# Mutating a minibinder against a toad lipocalin

Our target is a lipocalin from Rhinella marina: DVPIQPDFQEDKILGKWYGIGLASNSNWFQSKKQQLKMCTTVITPTADGNLDVVATFPKLDRCEKKSMTYIKTEQPGRFLSKSPRYGSDHVIRVVESNYDEYTLMHTIKTKGNEVNTIVSLFGRRKTLSPELLDKFQQFAKEQGLTDDNILILPQTDSCMSEV

Our starting design is an 89-residue minibinder: QSLPERLDDASDEQPKVINELRKGKISKEKGIKIAESLIKEQESLIKKAEAMEGKMSSKEEEEYRKNAISDGKDIVYIAEELIKKLRNQ

Structure prediction before any mutation:
């Protein structure tokens, strides 16, 4: 029963976003939490009608890029992505977005018998209002995540010029 | 053989061990030994993945190889920081 942004307009979510908040019950998130920082994500359309999503992460000695393809489904704002490495499926929902300020996303990652929830908050700018930060945290809690699963990503100037 | 099998990749367990070490329920000495073992495992995986550069059969396999190196380096860094913290107790 995860909501999707009403009348989702895919063309308006394109372009550059900053990672502002991240919440998850996965072991990988928990193990990395203290090292995570704000990232950039660039969303572009593909020729076959899907979305190419490239995130750039600041590391101590480098800027690291990771990419995914979000495969459009019949439900606007709902996407699928697969990773051959993990045998995992991602079901991605744009829960809420006003397009020019923030985007709240929900992802269910399934790998074998493991199911993990990921809630992500993106901003067009590096800062968002306290009200939007609270919205993100409350939504994550509604999804069963606890305070120690939730992180407001520390700002950085590293790797922020990536497109 | 799948790429995870070719790399001898058991990467899902290492985050669990890191998380357990952070709970502080294991003795200092045992925690250091566990963290050192994790480092050795990850360094072996990184070396295998680095040695496979240029040998991937698809874009997806190449992304997997790069992610294995990246995730492995993250685990090594985190484990090294845990060892420093444990030694200062």
């Amino acid at each position: 029963d995860v909501p999707i942004q009403p009348d989702f307009q895919e063309d308006k979510i394109l372009g550059k976003w900053y990672g502002i908040g991240l919440a998850s019950n996965s072991n990988w998130f928990q193990s990395k939490k203290q090292q995570l920082k704000m990232c950039t994500t660039v969303i572009t359309p593909t020729a076959d009608g899907n979305l190419d999503v490239v995130a750039t992460f600041p590391k101590l000695d480098r800027c690291e890029k990771k990419s995914m393809t979000y495969i459009k489904t019949e439900q606007p704002g709902r996407f699928l992505s697969k990773s051959p490495r993990y045998g995992s499926d991602h079901v991605i929902r744009v829960v809420e977005s006003n397009y020019d300020e923030y985007t709240l996303m929900h992802t269910i990652k399934t790998k074998g018998n493991e199911v993990n929830t990921i809630v992500s908050l993106f901003g067009r700018r590096k800062t968002l209002s306290p009200e939007l930060l609270d919205k993100f945290q409350q939504f994550a809690k509604e999804q069963g995540l606890t305070d120690d699963n939730i992180l407001i990503l520390p700002q950085t100037d590293s790797c922020m010029s990536e497109v | 053989q799948s790429l995870p099998e070719r790399l001898d990749d058991a990467s899902d367990e290492q985050p669990k061990v890191i998380n357990e070490l952070r709970k502080g329920k294991i003795s200092k000495e045992k925690g250091i030994k566990i963290a050192e073992s994790l480092i050795k495992e990850q360094e072996s995986l990184i070396k295998k993945a680095e040695a496979m550069e240029g040998k991937m059969s698809s874009k997806e396999e190449e992304e997997y190889r790069k992610n294995a190196i990246s995730d492995g380096k993250d685990i090594v860094y985190i484990a090294e920081e845990l060892i420093k913290k444990l030694r200062n107790q």

Let's look at the site. Binder helix 1 lies against the target's helical stretch N27 to S31 and reaches K111 and E114. Helix 3 faces target W28, K32, Q35, K59, the strand carrying E64 and K66, and the loop around Y86.

Every structure and binding effect here is computed, not measured. We compare each variant with the parent sequence, meaning the best design so far, and all mutations are in the binder.

## S11L, R22T, Y64D, S70R

We begin with R22, which hydrogen-bonds to the backbone of target Q30 and S31. Y64 rests on target R85, S70 hydrogen-bonds to target E64, and S11 grazes W28, R85 and Y86.

This variant is predicted to bind much worse. It has no reliable placement, so we cannot single out a cause.

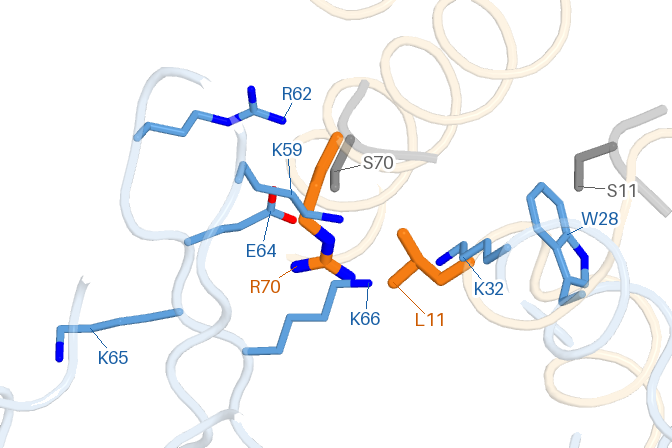
S70R and S11L, overlaid on the parent's pose near target W28, E64 and K66, with old side chains gray, new ones orange and target residues blue. Throughout, dashed lines are the polar contacts of just the one model drawn; the description keeps to bonds found in a majority of the models.

## P4D, P15L, K73D, D74W

Binder D74 forms salt bridges with target K32 and K59, while K73 sits near the like-charged R62. P15 lies against N27 and W28, and P4 has no lasting contact.

Here the predicted binding is weaker than the parent's. The pose shifts, L15 reaches target S31, and D73 pairs with R62. W74 covers the lysines but cannot balance their charge, which may outweigh those gains.

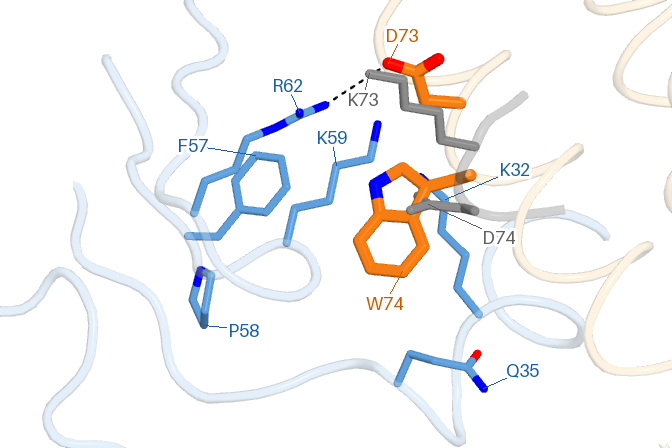
D74W and K73D with target K32, Q35, K59 and R62.

## Y64E, N67W, S70D, I78K

We return to Y64 and S70, partners of target R85 and E64. Binder N67 brushes K66, and I78 leans on K32 and Q35.

By the model's reckoning, this is a far weaker binder, and its position is uncertain. Repulsion could contribute, since D70 would face target E64 and K78 would face K32.

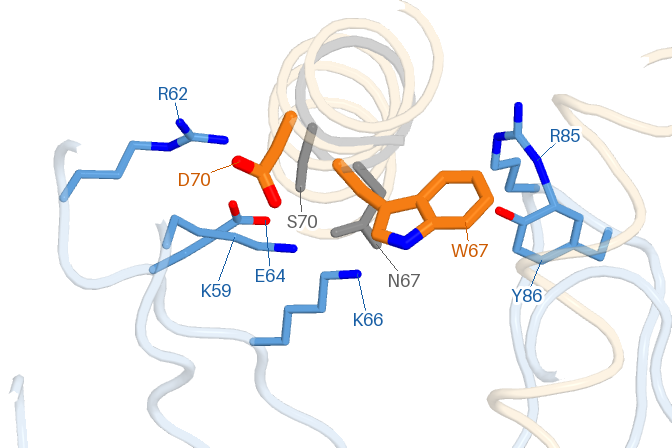
N67W and S70D, overlaid on the parent's pose near target E64, K66 and R85.

## D12E, E63K, Y64F, K73V

Binder D12 pairs with target K111, and E63 skims S67. Y64 still rests on R85, with K73 near R62.

Against the parent, this variant ranks far higher for predicted binding and becomes our new parent sequence. In a shifted pose, E12 pairs with target K109, K63 with D52, and both D8 and D9 with K111. F64 settles on P84, and V73 removes a possible repulsion. Better charge matching plausibly helps, though no mutation is tested alone.

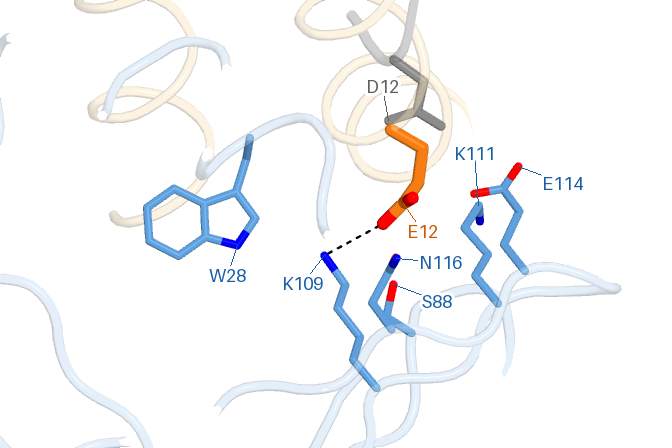
D12E with target K109, K111 and E114.

## P4L, P15A, N19I, K63E

Binder N19 hydrogen-bonds to target N27 and the S31 backbone, beside P15 on N27 and W28. P4 now touches Y86, and K63 pairs with D52.

The variant is expected to bind better, so we carry all four mutations forward. I19 lies across target N27, Q30 and S31, A15 keeps N27, and L4 loses contact. E63 hydrogen-bonds to S67, while binder K59 takes over D52. Isoleucine may cover its patch well enough to repay the lost hydrogen bonds, and alanine generally suits a helix better than proline.

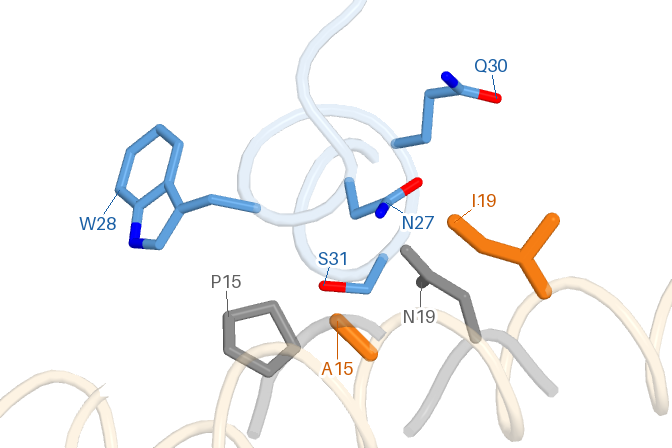
N19I and P15A with target N27, W28, Q30 and S31.

## K16Q, K23N, N67Y, S70Y

Binder K16 contacts target N27, and S70 hydrogen-bonds to E64. K23 and N67 just reach Q30 and K66, respectively.

Modelled binding drops sharply, and no convincing pose emerges. Perhaps the tyrosines crowd the target strand.

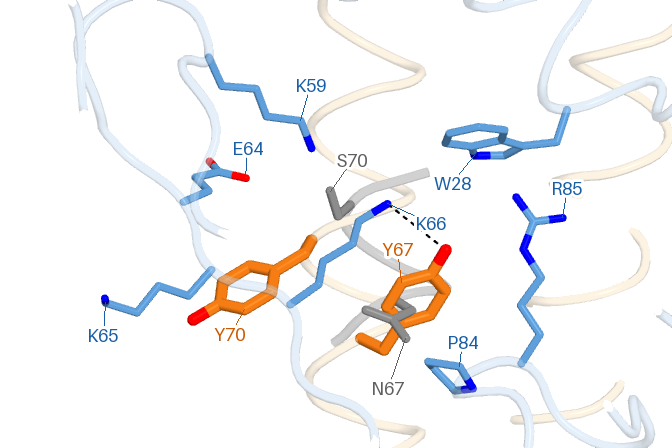
S70Y and N67Y with target K59, E64 and K66.

## E5T, R22F, E63K, D74H

Binder E5 touches target Y86, R22 bonds to the S31 backbone, and E63 to S67. D74 bridges K32 and K59.

The prediction is much weaker binding, without a dependable pose. Lysine at 63 has been tolerated before, so we might suspect the other mutations, particularly the loss of R22's hydrogen bond or D74's charge.

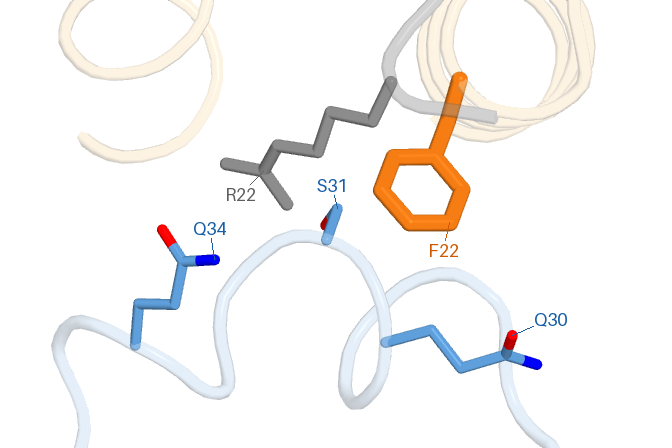
R22F, overlaid on the parent's pose near target Q30, S31 and Q34.

## D9S, I18F, E61I, D74E

Binder D9 pairs with target K111, and D74 with K32 and K59. I18 grazes S31, and E61 lies on Y86.

The model rates this a far poorer binder and cannot place it with confidence. E74 keeps the charge, so its extra length or the other mutations may be responsible.

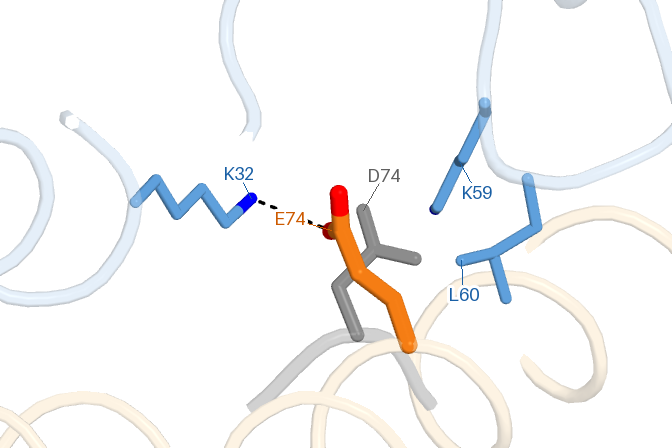
D74E with target K32, K59 and L60.

## Q14L, I19N, F64Y, D71N

Binder D71 hydrogen-bonds to target W28 and pairs with K66. I19 covers N27, Q30 and S31, F64 meets Y86, and Q14 has no steady partner.

This variant ranks far below the parent in predicted binding, and its pose is unresolved. Neutral N71 cannot form the salt bridge, one possible cost alongside undoing earlier mutations at 19 and 64.

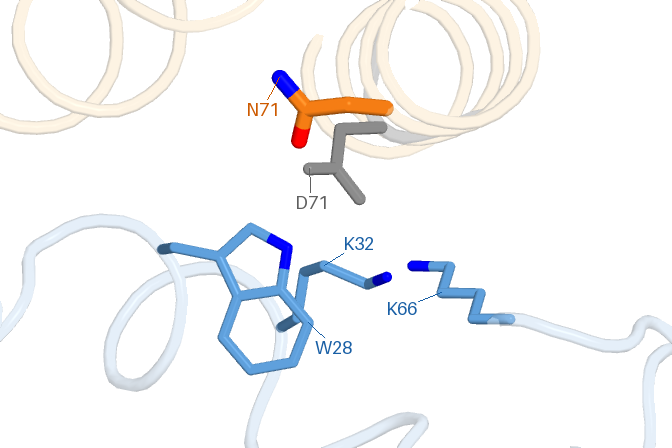
D71N, overlaid on the parent's pose near target W28, K32 and K66.

## E12D, E29S, I78L

Binder E12 hydrogen-bonds to target N27, close to the like-charged E114. I78 leans on K32 and Q35, while E29, on helix 2, makes no lasting contact.

We expect about equal binding, and the parent sequence stays. D12 trades N27 for target K111, L78 keeps the same neighbors, and S29 remains uninvolved, consistent with conservative changes at the interface.

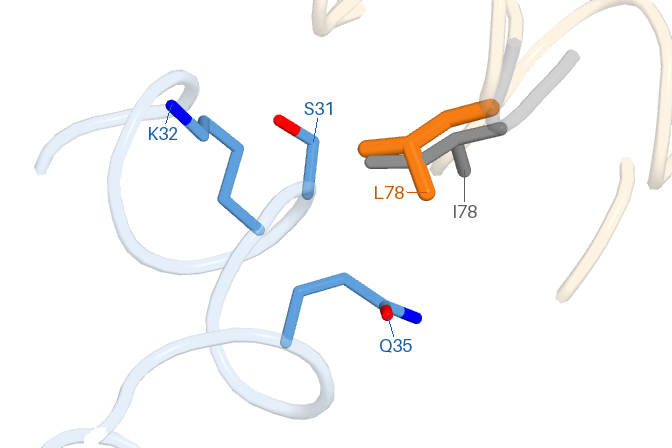
I78L with target S31, K32 and Q35.

## E12D, I78L, E80R

Again we mutate E12, beside target N27, and I78, on K32 and Q35. This time they come with a change at E80, which has no steady target contact.

The variant is predicted to bind better and becomes the parent sequence. D12 keeps N27 and L78 keeps its neighbors, while binder K23 now pairs with target D148 and E60 with K82. The difference from the previous variant lies at positions 29 and 80. Neither holds a target contact, so the effect may be indirect, perhaps through overall charge.

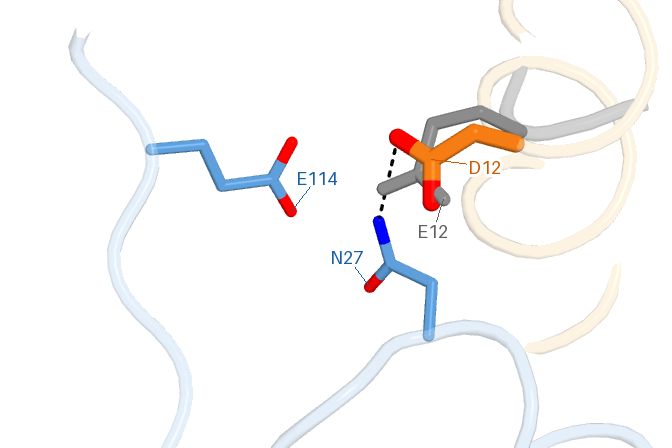
E12D with target N27 and E114.

## D9R, I75L, L78Y

Binder D9 pairs with target K111. I75 and L78 both lie against K32, with L78 also reaching Q35.

Computed binding here is far weaker than the parent's. L75 and Y78 keep those neighbors, but R9 loses contact. Putting a positive charge near K111 is a plausible cause.

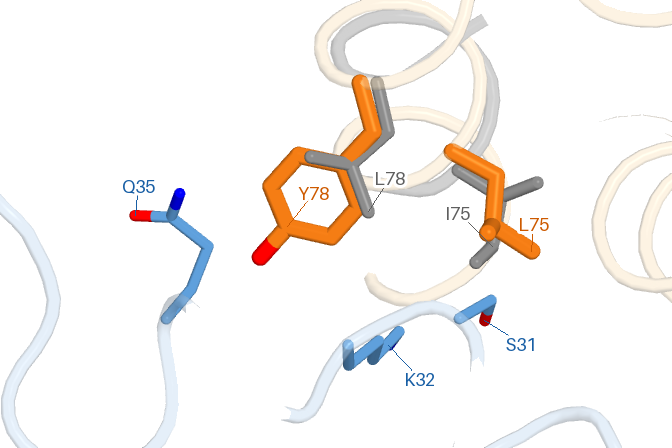
L78Y and I75L with target S31, K32 and Q35.

## K16A, E60D, F64L

Binder E60 pairs with target K82 and touches S83. F64 spreads over P84, Y86 and G87, and K16 skims N27.

By the model's estimate, binding weakens greatly. A16 changes little, but D60 loses its partners and L64 only brushes the loop. That loop seems to need glutamate's reach and a broad ring.

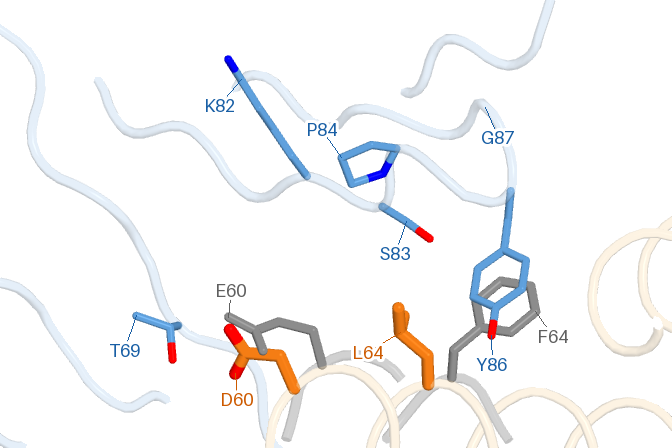
F64L and E60D with target K82, S83, P84 and Y86.

## E5K, D8Q, D12L, E60G

All four original binder residues are acidic: E5 touches target Y86, D8 pairs with K111, D12 bonds to N27, and E60 pairs with K82.

Predicted binding falls far below the parent's, with no trustworthy pose. Removing so much negative charge opposite lysines is a likely reason.

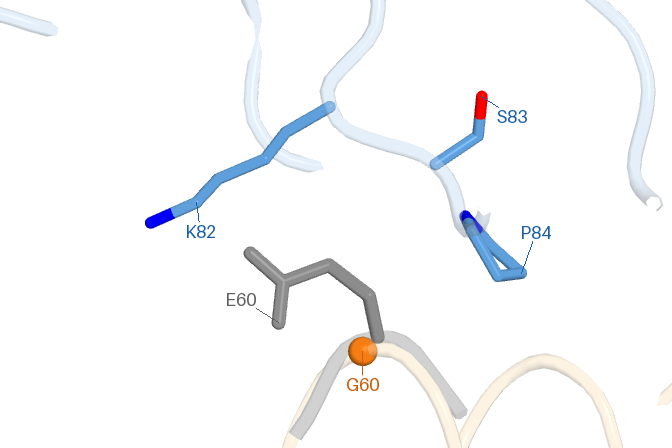
E60G, overlaid on the parent's pose near target K82, S83 and P84.

## D9Q, D12Y, I18T, E63L

Binder D9 pairs with target K111, while D12 and E63 hydrogen-bond to N27 and S67, respectively. I18 grazes S31.

This variant is expected to bind much worse. Y12 gains a hydrogen bond to target E114, but Q9 hardly reaches K111, T18 loses contact, and L63 moves to K65. The new contacts apparently cannot replace the acids.

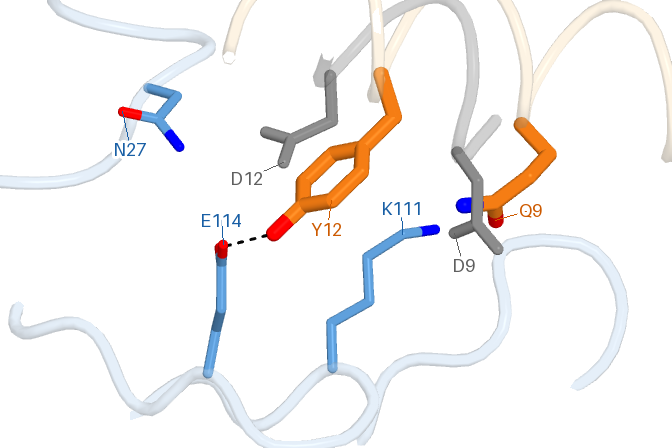
D12Y and D9Q with target N27, K111 and E114.

## I19L, F64Y, L78I

Binder I19 covers target N27, Q30 and S31. F64 spans P84, Y86 and G87, and L78 meets K32 and Q35.

The model predicts far weaker binding. L19 and I78 keep their neighbors, while Y64 retains only Y86, and binder K23 loses target D148. The added hydroxyl may fit the loop poorly, though these modest contact changes do not fully explain so large a drop.

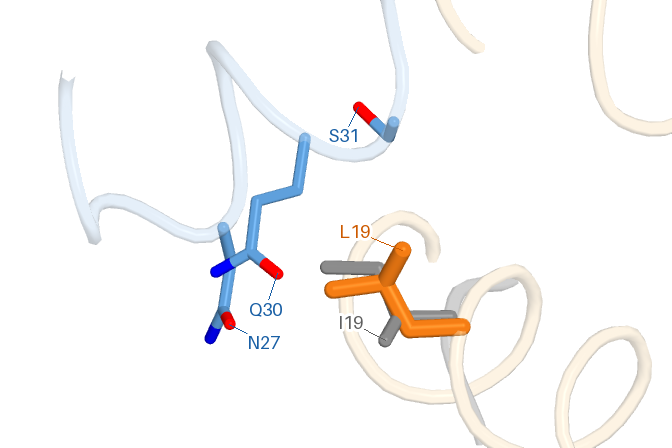
I19L with target N27, Q30 and S31.

## What the predictions favor

Our best design is the E12D, I78L, E80R variant, predicted to bind far better than the start: QSLLERLDDASDEQAKVIIELRKGKISKEKGIKIAESLIKEQESLIKKAEAMEGKMSSKEEEEFRKNAISDGVDIVYLARELIKKLRNQ

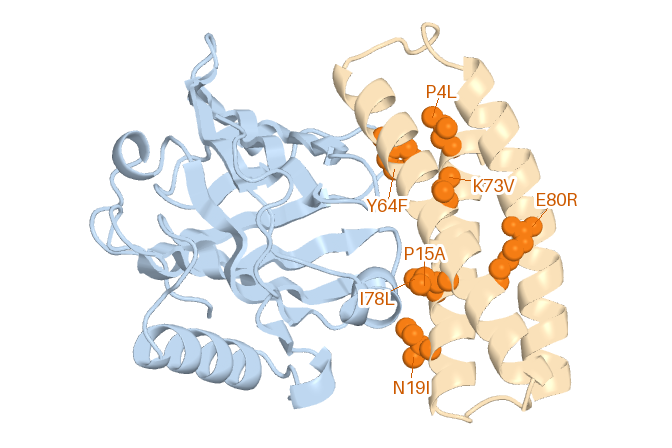
The final complex, with the target pale blue, the binder pale orange and side chains that differ from the start as orange spheres.

The mutations come in groups, so individual preferences remain inferences. Above all, the predictions favor binder acids facing target lysines: D8 and D9 at K111, E60 at K82, D71 at K66, and D74 at K32 and K59. Binder K23 adds the reverse pairing with target D148.

Among these charges, they favor nonpolar binder side chains: phenylalanine at 64 on the P84 to G87 loop, isoleucine at 19 with alanine at 15 beside N27, and leucine or isoleucine at 78 against K32 and Q35. Hydrogen bonds complete the fit, from an acid at 12 to target N27, R22 to S31, E63 to S67 and a small serine at 70 to E64.

The changes to avoid, on these predictions, are neutralizing or reversing the lysine-facing acids, shortening E60, adding bulk at 67 and 70, and replacing F64, even with tyrosine.